# Minibinder variants against a bacterial MEKHLA domain-containing protein

Target, a MEKHLA domain-containing protein from Bacteria: MILPNGGVGVGPDHAERLIHSYRRLTGNELLPGPESSGSLTERLFLSPIVVLSHGTEDDPVLNYGNQAALNLWEMDWETFTRTPSRYTAEEMERTQRVQLLKKVQEQGYADDYTGIRISRSGRRFYIKKATVWNITDEDGRYAGQAACFSEFEYC

Starting minibinder: EKKPMSGYASKEQKEFIEELFKALEEEVEKNAKLIAKVKKLGLSKETKQKIIDEILDAEMKTKNKYKKITKMISEEAMEKAKQ

Here is the predicted structure of the unmutated complex.
Amino acid sequence: MILPNGGVGVGPDHAERLIHSYRRLTGNELLPGPESSGSLTERLFLSPIVVLSHGTEDDPVLNYGNQAALNLWEMDWETFTRTPSRYTAEEMERTQRVQLLKKVQEQGYADDYTGIRISRSGRRFYIKKATVWNITDEDGRYAGQAACFSEFEYC
Amino acid sequence: EKKPMSGYASKEQKEFIEELFKALEEEVEKNAKLIAKVKKLGLSKETKQKIIDEILDAEMKTKNKYKKITKMISEEAMEKAKQ
């Protein structure tokens, strides 16, 4: 199996941070079911659940996307991890993002995000229910924000 | 109800944080109306986009400012709760 080369989000530490932060905050498992073949990094990357994250910058830049995310956004790893998160959403979704920001500030996560996203080629898709959560590193420090979802519809 | 760092804030501190998010929400709504008006102006597509980018850049700065203030309040409240 071939995993992408790259930056902060490519290694097993990032996969562990995503999964452990998700469990701690939501009480659910990001990768449900029995342990399958492969490492945690491989299981996350090949999961049919779309998973992505961005870093801690003031204008956050995407730093991880599993295969499902890369396919959906029509980007390779290099392009995806150079893309500011704000370029993947329509301008009119910004009020929903303030409400999302507020909920994540209050609770550490939100599990009812809806919105329209735009792939690299301009293809629009609607996410009905996504979970957004704060990532923490091993020292408990904020390490970015992640999102995951299973269902979307092309618009 | 579980609350991370923000759960240590007093009632008054939480109310102020609410005011910051309300102010951000109002700015976003105002900017959406301004952007809609910019799109209708008799300007080139390139000029419209430059103006829209200026509005959105300012909005992002406001968002980051309020997030920083919220973090300052929450960290201090958490530290005092540990004493």

Structures and binding changes were computed, not measured, and reflect how a prediction model judged each variant's interface.

## N64Q

The binder with N64Q was predicted to underperform the starting design, which remained the incumbent. On binder helix 2, N64 had rested against target D58 and hydrogen-bonded to its backbone. The mutant could not be placed reliably on the target. Glutamine offers the same amide one carbon farther out, so the backbone bond may have needed the shorter reach.

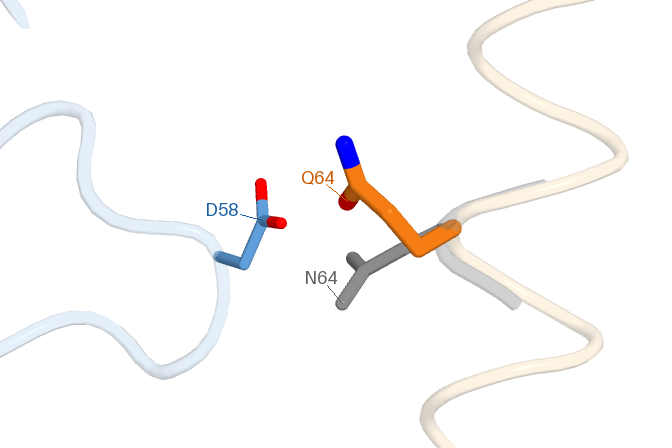
N64Q near target D58, overlaid on the earlier pose, with the old side chain gray, the new one orange and target residues blue. The close-ups each come from a single predicted structure, whose polar contacts are dashed; the text goes by what most predictions agree on, which may be fewer bonds.

## V28L

Placed in the incumbent, V28L seemed unfavorable to predicted binding and was dropped. V28, on binder helix 1, had nestled against target R94, T95 and V98, with its backbone hydrogen-bonded to R94. No dependable pose emerged with leucine, which is also hydrophobic but was perhaps too large for that space.

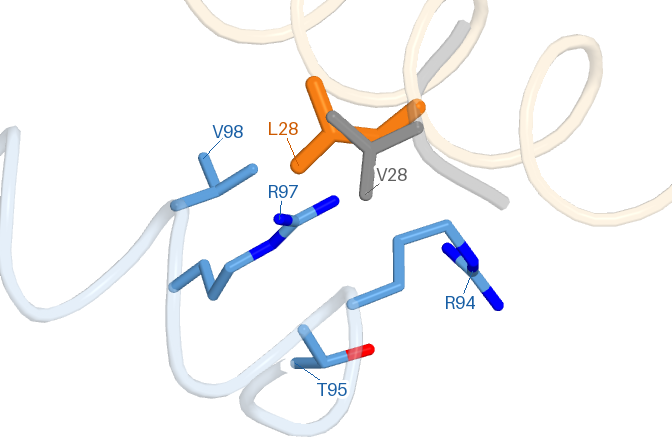
V28L beside target R94, T95, R97 and V98.

## F21L and K67W

The mutant carrying F21L and K67W was modelled as binding less strongly than the incumbent and was set aside. F21 on binder helix 1 had covered target L101, K102 and Q105, while K67 on helix 2 also touched L101. The new binding position was uncertain. Losing the broad phenyl ring could have hurt, but so could adding tryptophan's bulk.

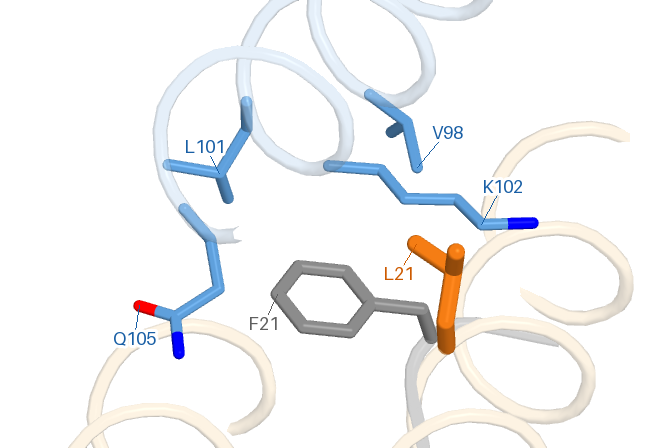
F21L overlaid on the earlier pose, near target L101, K102 and Q105.

## M60D

The binder with M60D roughly matched the incumbent in predicted binding and was not adopted. M60 on helix 2 had leaned on target R86, whereas aspartate found no consistent partner. Elsewhere, binder E25 met target V98, binder K71 met target Y142, and binder K63 approached the similarly charged target R97. Either the methionine contact mattered little or these shifts offset its loss.

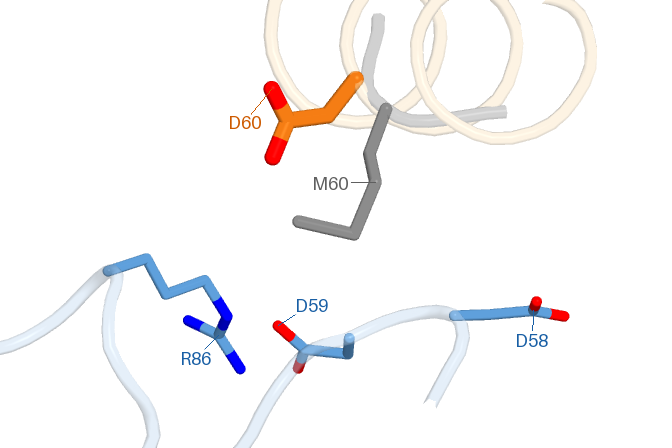
M60D beside target D58, D59 and R86.

## F21D and K63R

Together, F21D and K63R appeared highly unfavorable to modelled binding, so the incumbent stayed. Binder F21 and K63, on different helices, had both contacted target L101, and the mutant had no trustworthy pose. Replacing an aromatic ring with a carboxylate beside a leucine would plausibly be costly, although this pair did not separate the two edits.

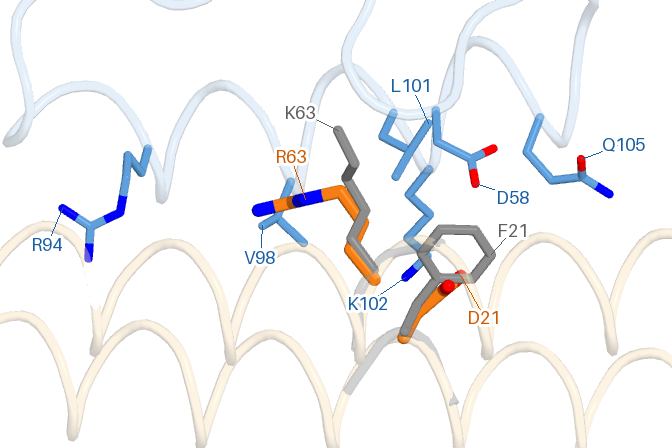
K63R and F21D overlaid on the earlier pose, near target V98, L101, K102 and Q105.

## E59K and K67I

With E59K and K67I, the mutant was expected to bind less strongly than the incumbent, and neither edit was kept. E59 on binder helix 2 had lain against target R94 in a salt bridge, and binder K67 had touched target L101. The complex was too uncertain to show new contacts. Lysine at 59 could have repelled R94, while isoleucine's share remained unknown.

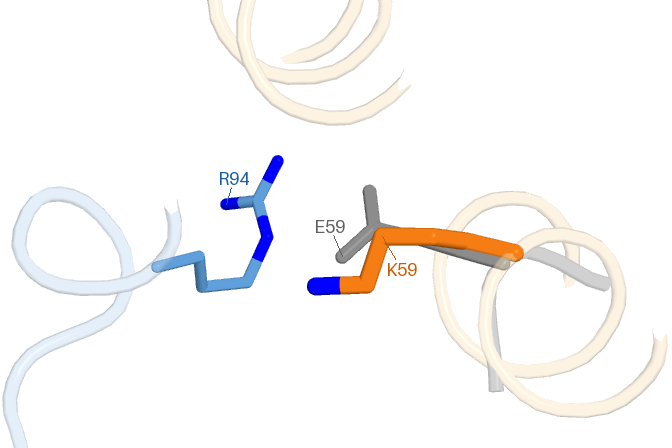
E59K overlaid on the earlier pose, near target R94.

## L24H and I35Q

The binder with L24H and I35Q fell far short of the incumbent in the prediction and was discarded. On helix 1, L24 had sat against target V98, while I35 only grazed target E91 and R94. The mutant did not settle into a reliable pose. Both edits made hydrophobic positions more polar, which may have disturbed the V98 contact or the binder's own packing.

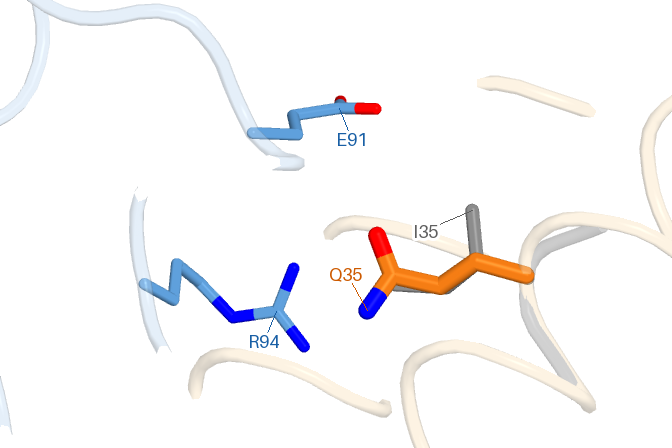
I35Q overlaid on the earlier pose, near target E91 and R94.

## K67Y

Introduced into the incumbent, K67Y seemed favorable to predicted binding, and this mutant became the new incumbent. Lysine at this helix 2 position had contacted target L101. Tyrosine kept that contact, extended across target Q105 and Y142, and hydrogen-bonded to target N134. A ring tipped with a hydroxyl probably suited this mixed nonpolar and polar patch. Binder S6 and N64 also gained packing against target Q105 and P60, respectively, while binder K63 drew near the positive target R97.

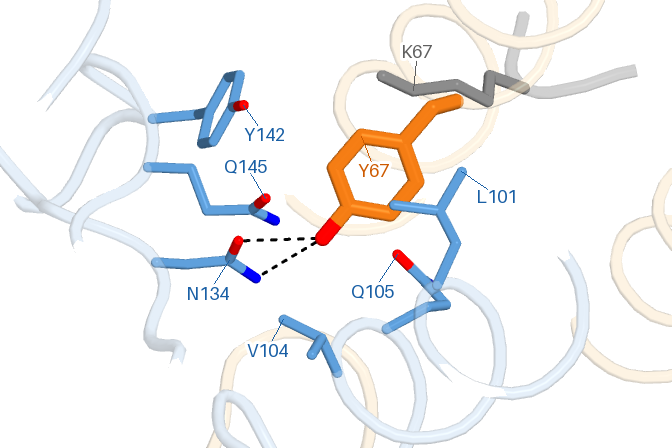
K67Y among target L101, Q105, N134 and Y142.

## I17L and S74T

The mutant with I17L and S74T was computed to bind far less strongly than the incumbent, which was retained. Both binder positions had engaged target Q105: I17 by packing from helix 1, and S74 by a hydrogen bond from helix 2. The mutant's placement was unreliable. Both edits preserve chemical character but alter branching, suggesting a shape constraint at one or both sites.

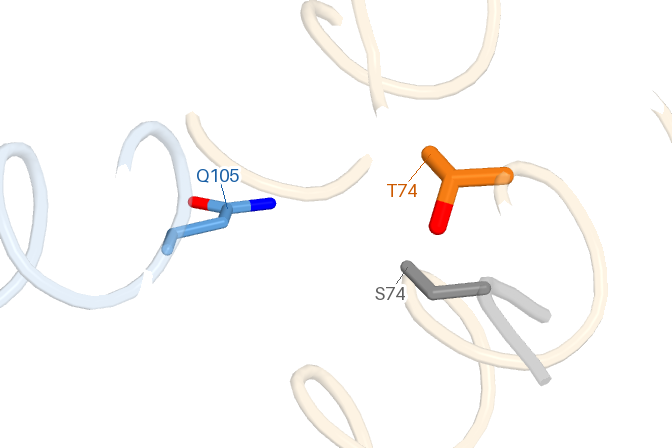
S74T beside target Q105.

## E59Q

The binder with E59Q was predicted to underperform the incumbent by a wide margin and was rejected. Binder E59 had formed a salt bridge with target R94, and with glutamine no convincing complex formed. Because glutamine has nearly the same shape without the charge, this single edit pointed to the negative charge as the important feature.

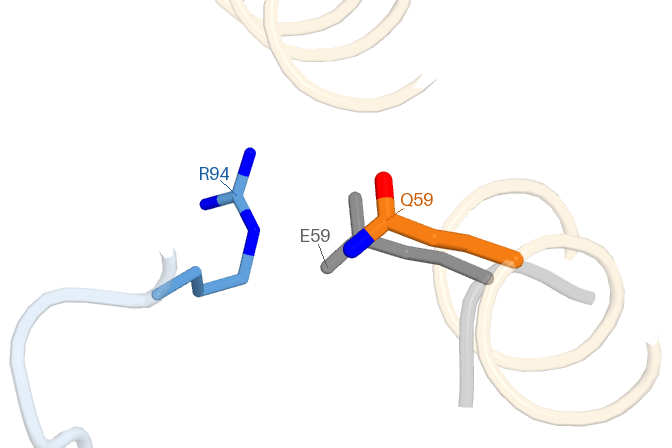
E59Q overlaid on the earlier pose, near target R94.

## N64E and K71E

Combined in the incumbent, N64E and K71E looked strongly unfavorable to computed binding and were left behind. Binder N64 had bonded to the target D58 backbone and touched D58 and P60. Farther along helix 2, K71 had hydrogen-bonded to target Q105 and rested on Y142. The new contacts could not be established. Repulsion between E64 and the target's acidic E57–D59 loop was one plausible cause, and the loss of K71's contacts another.

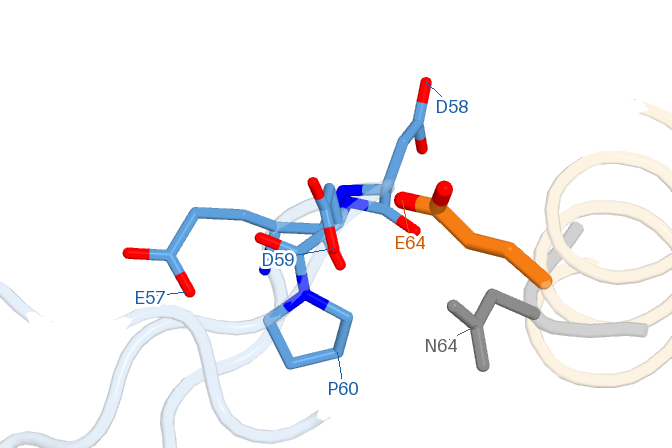
N64E overlaid on the earlier pose, near target E57, D58, D59 and P60.

## N31A

Assessed against the target, the N31A mutant had much weaker predicted binding than the incumbent and was not kept. N31 on binder helix 1 had only brushed target R94, yet alanine left the binder without a well-defined pose. So marginal a contact did not explain the large loss.

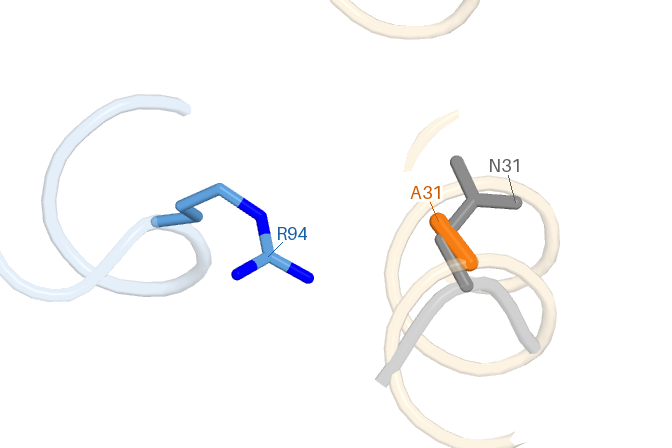
N31A overlaid on the earlier pose, near target R94.

## E18D

The binder with E18D was predicted to outbind the incumbent and replaced it, carrying K67Y along. E18 on helix 1 had paired with target K102 in the starting design but had no persistent contact by this stage. The shorter aspartate lay near target E106, another negative residue, so the contacts did not account for the gain.

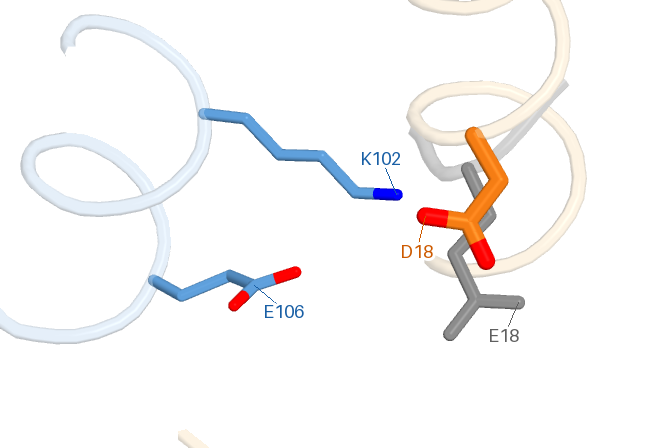
E18D beside target K102 and E106.

## K63R and K71M

Added to the incumbent, K63R and K71M appeared highly favorable to predicted binding, and both helix 2 edits were carried forward. Like lysine before it, binder R63 touched target L101 and lay near R97, but it also packed against R97 despite their shared charge. Binder K71 had rested on target Y142, and methionine spread across Q105 and N134 as well.

Elsewhere, binder K61 reached target D58, binder K68 reached target T56, and binder Y67 bonded to the backbone of target Q105, which binder I17 no longer touched. Broader packing by arginine's flat end and methionine's flexible, uncharged chain may have helped, but neither edit could be credited alone.

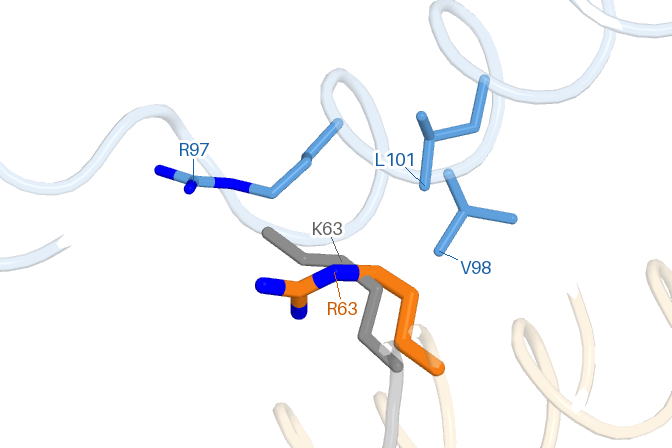
K63R beside target R97, V98 and L101.

## Y67K and E79Q

The mutant bearing Y67K and E79Q was modelled as binding far less strongly than the incumbent, which stood. Lysine at binder position 67 retained only target L101, losing tyrosine's packing with Q105 and Y142 and its hydrogen bonds to N134, Q145 and the Q105 backbone. On the same helix, E79Q traded a salt bridge with target R141 for glancing contact with D139 and R141. Other contacts shifted too. The result agreed with the earlier benefit of tyrosine, though E79Q may have contributed.

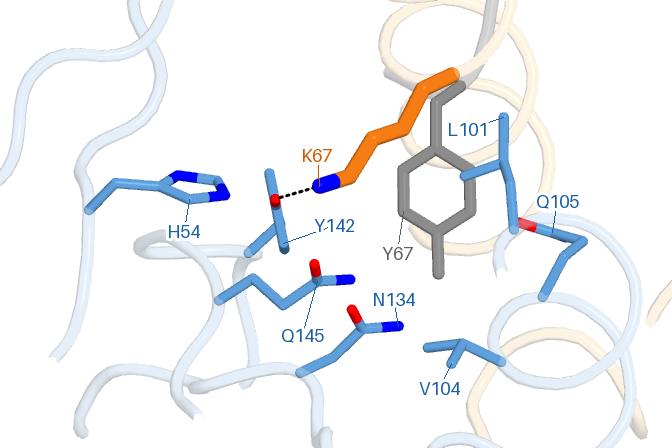
Y67K among target L101, Q105, N134, Y142 and Q145.

## Y67W and E75Q

The binder with Y67W and E75Q trailed the incumbent in predicted binding and was dropped. Tryptophan kept the packing with target L101, Q105 and Y142 and added V104 and Q145, but exchanged tyrosine's hydrogen bonds for bonding to Y142. Binder Q75 on helix 2 still touched target R141 and bonded to the Y142 backbone, but lacked the R141 salt bridge. The extra packing apparently did not make up for the polar interactions lost at one or both positions.

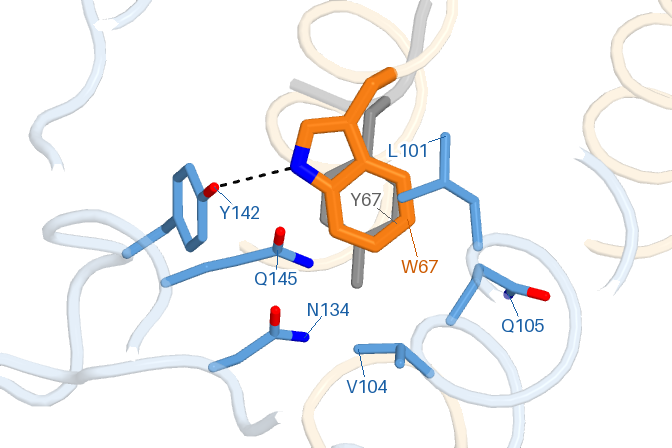
Y67W among target L101, V104, Q105, Y142 and Q145.

## F21W and E59Q

In the incumbent, F21W with E59Q seemed very unfavorable to modelled binding, and the pair was discarded. Binder F21 had lain across target L101, K102 and Q105, and binder E59 had paired with target R94. No reliable pose was obtained. Since E59Q alone had already caused a large loss, this mutant said little about tryptophan at 21.

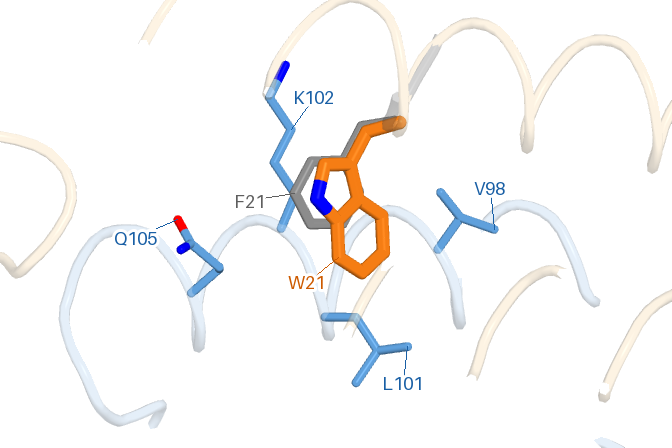
F21W overlaid on the earlier pose, near target L101, K102 and Q105.

## S6N

The S6N mutant was expected to bind about as strongly as the incumbent, so serine stayed. In the binder's N-terminal loop, S6 had touched target Q105 and E106 and hydrogen-bonded to the E106 backbone. Asparagine kept only the E106 packing, while binder M5 gained target L25 and binder P4 lost target Q107. The loop seemed able to rearrange at little cost.

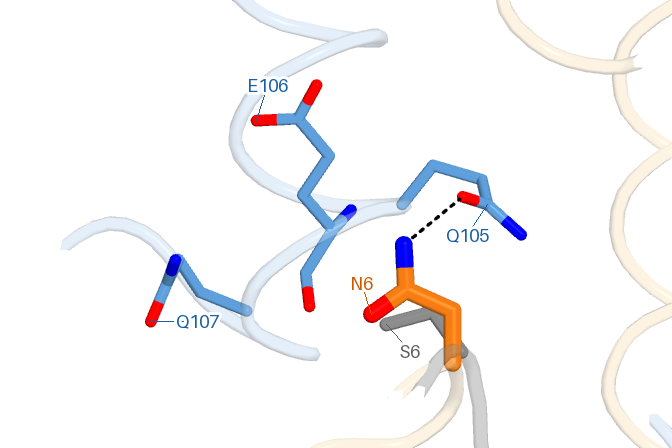
S6N beside target Q105, E106 and Q107.

## The design with E18D, K63R, K67Y and K71M

The last incumbent was the best design overall, with far better predicted binding than the start.

Final sequence: EKKPMSGYASKEQKEFIDELFKALEEEVEKNAKLIAKVKKLGLSKETKQKIIDEILDAEMKTRNKYYKITMMISEEAMEKAKQ

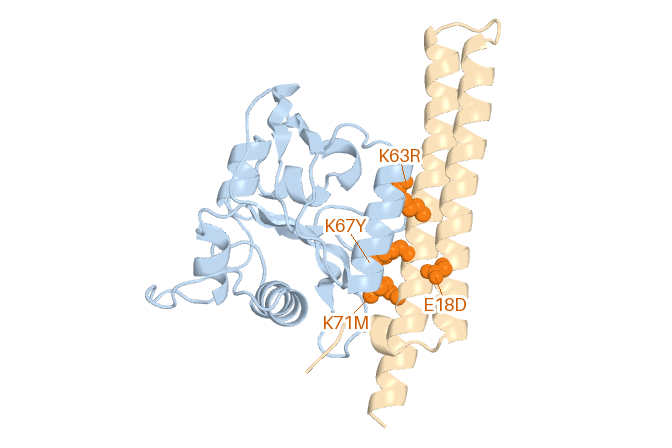
The final complex, with the target pale blue, the binder pale orange and the side chains changed by E18D, K63R, K67Y and K71M as orange spheres.

## What this target wants from a binder

The predictions favored a binder that covered the target helix from R94 to Q105 and reached the neighboring N134, Y142 and Q145. Tyrosine at binder position 67 had the clearest support, combining aromatic packing with hydrogen bonds. Arginine at 63 and methionine at 71 were favored as a pair. Binder position 59 called for a negative charge opposite target R94, position 28 for compact valine, and position 64 for a short amide against the target D58 backbone.

Evidence from paired edits was less direct, but supported keeping binder F21 and L24 on target L101 and V98, binder E75 and E79 beside target R141, and binder I17 and S74 unchanged. Binder D18 and N31 were preferred for reasons the contacts left open, while positions 6 and 60 tolerated the edits tried.

The predictions argued against neutralizing binder E59, lengthening the side chains at 28 or 64, and trimming N31 to alanine. Less certainly, they disfavored polar replacements at 21, 24 or 35 and acidic ones at 64 or 71. Even chemically conservative edits often lowered predicted binding, so side-chain length and shape appeared to matter alongside charge.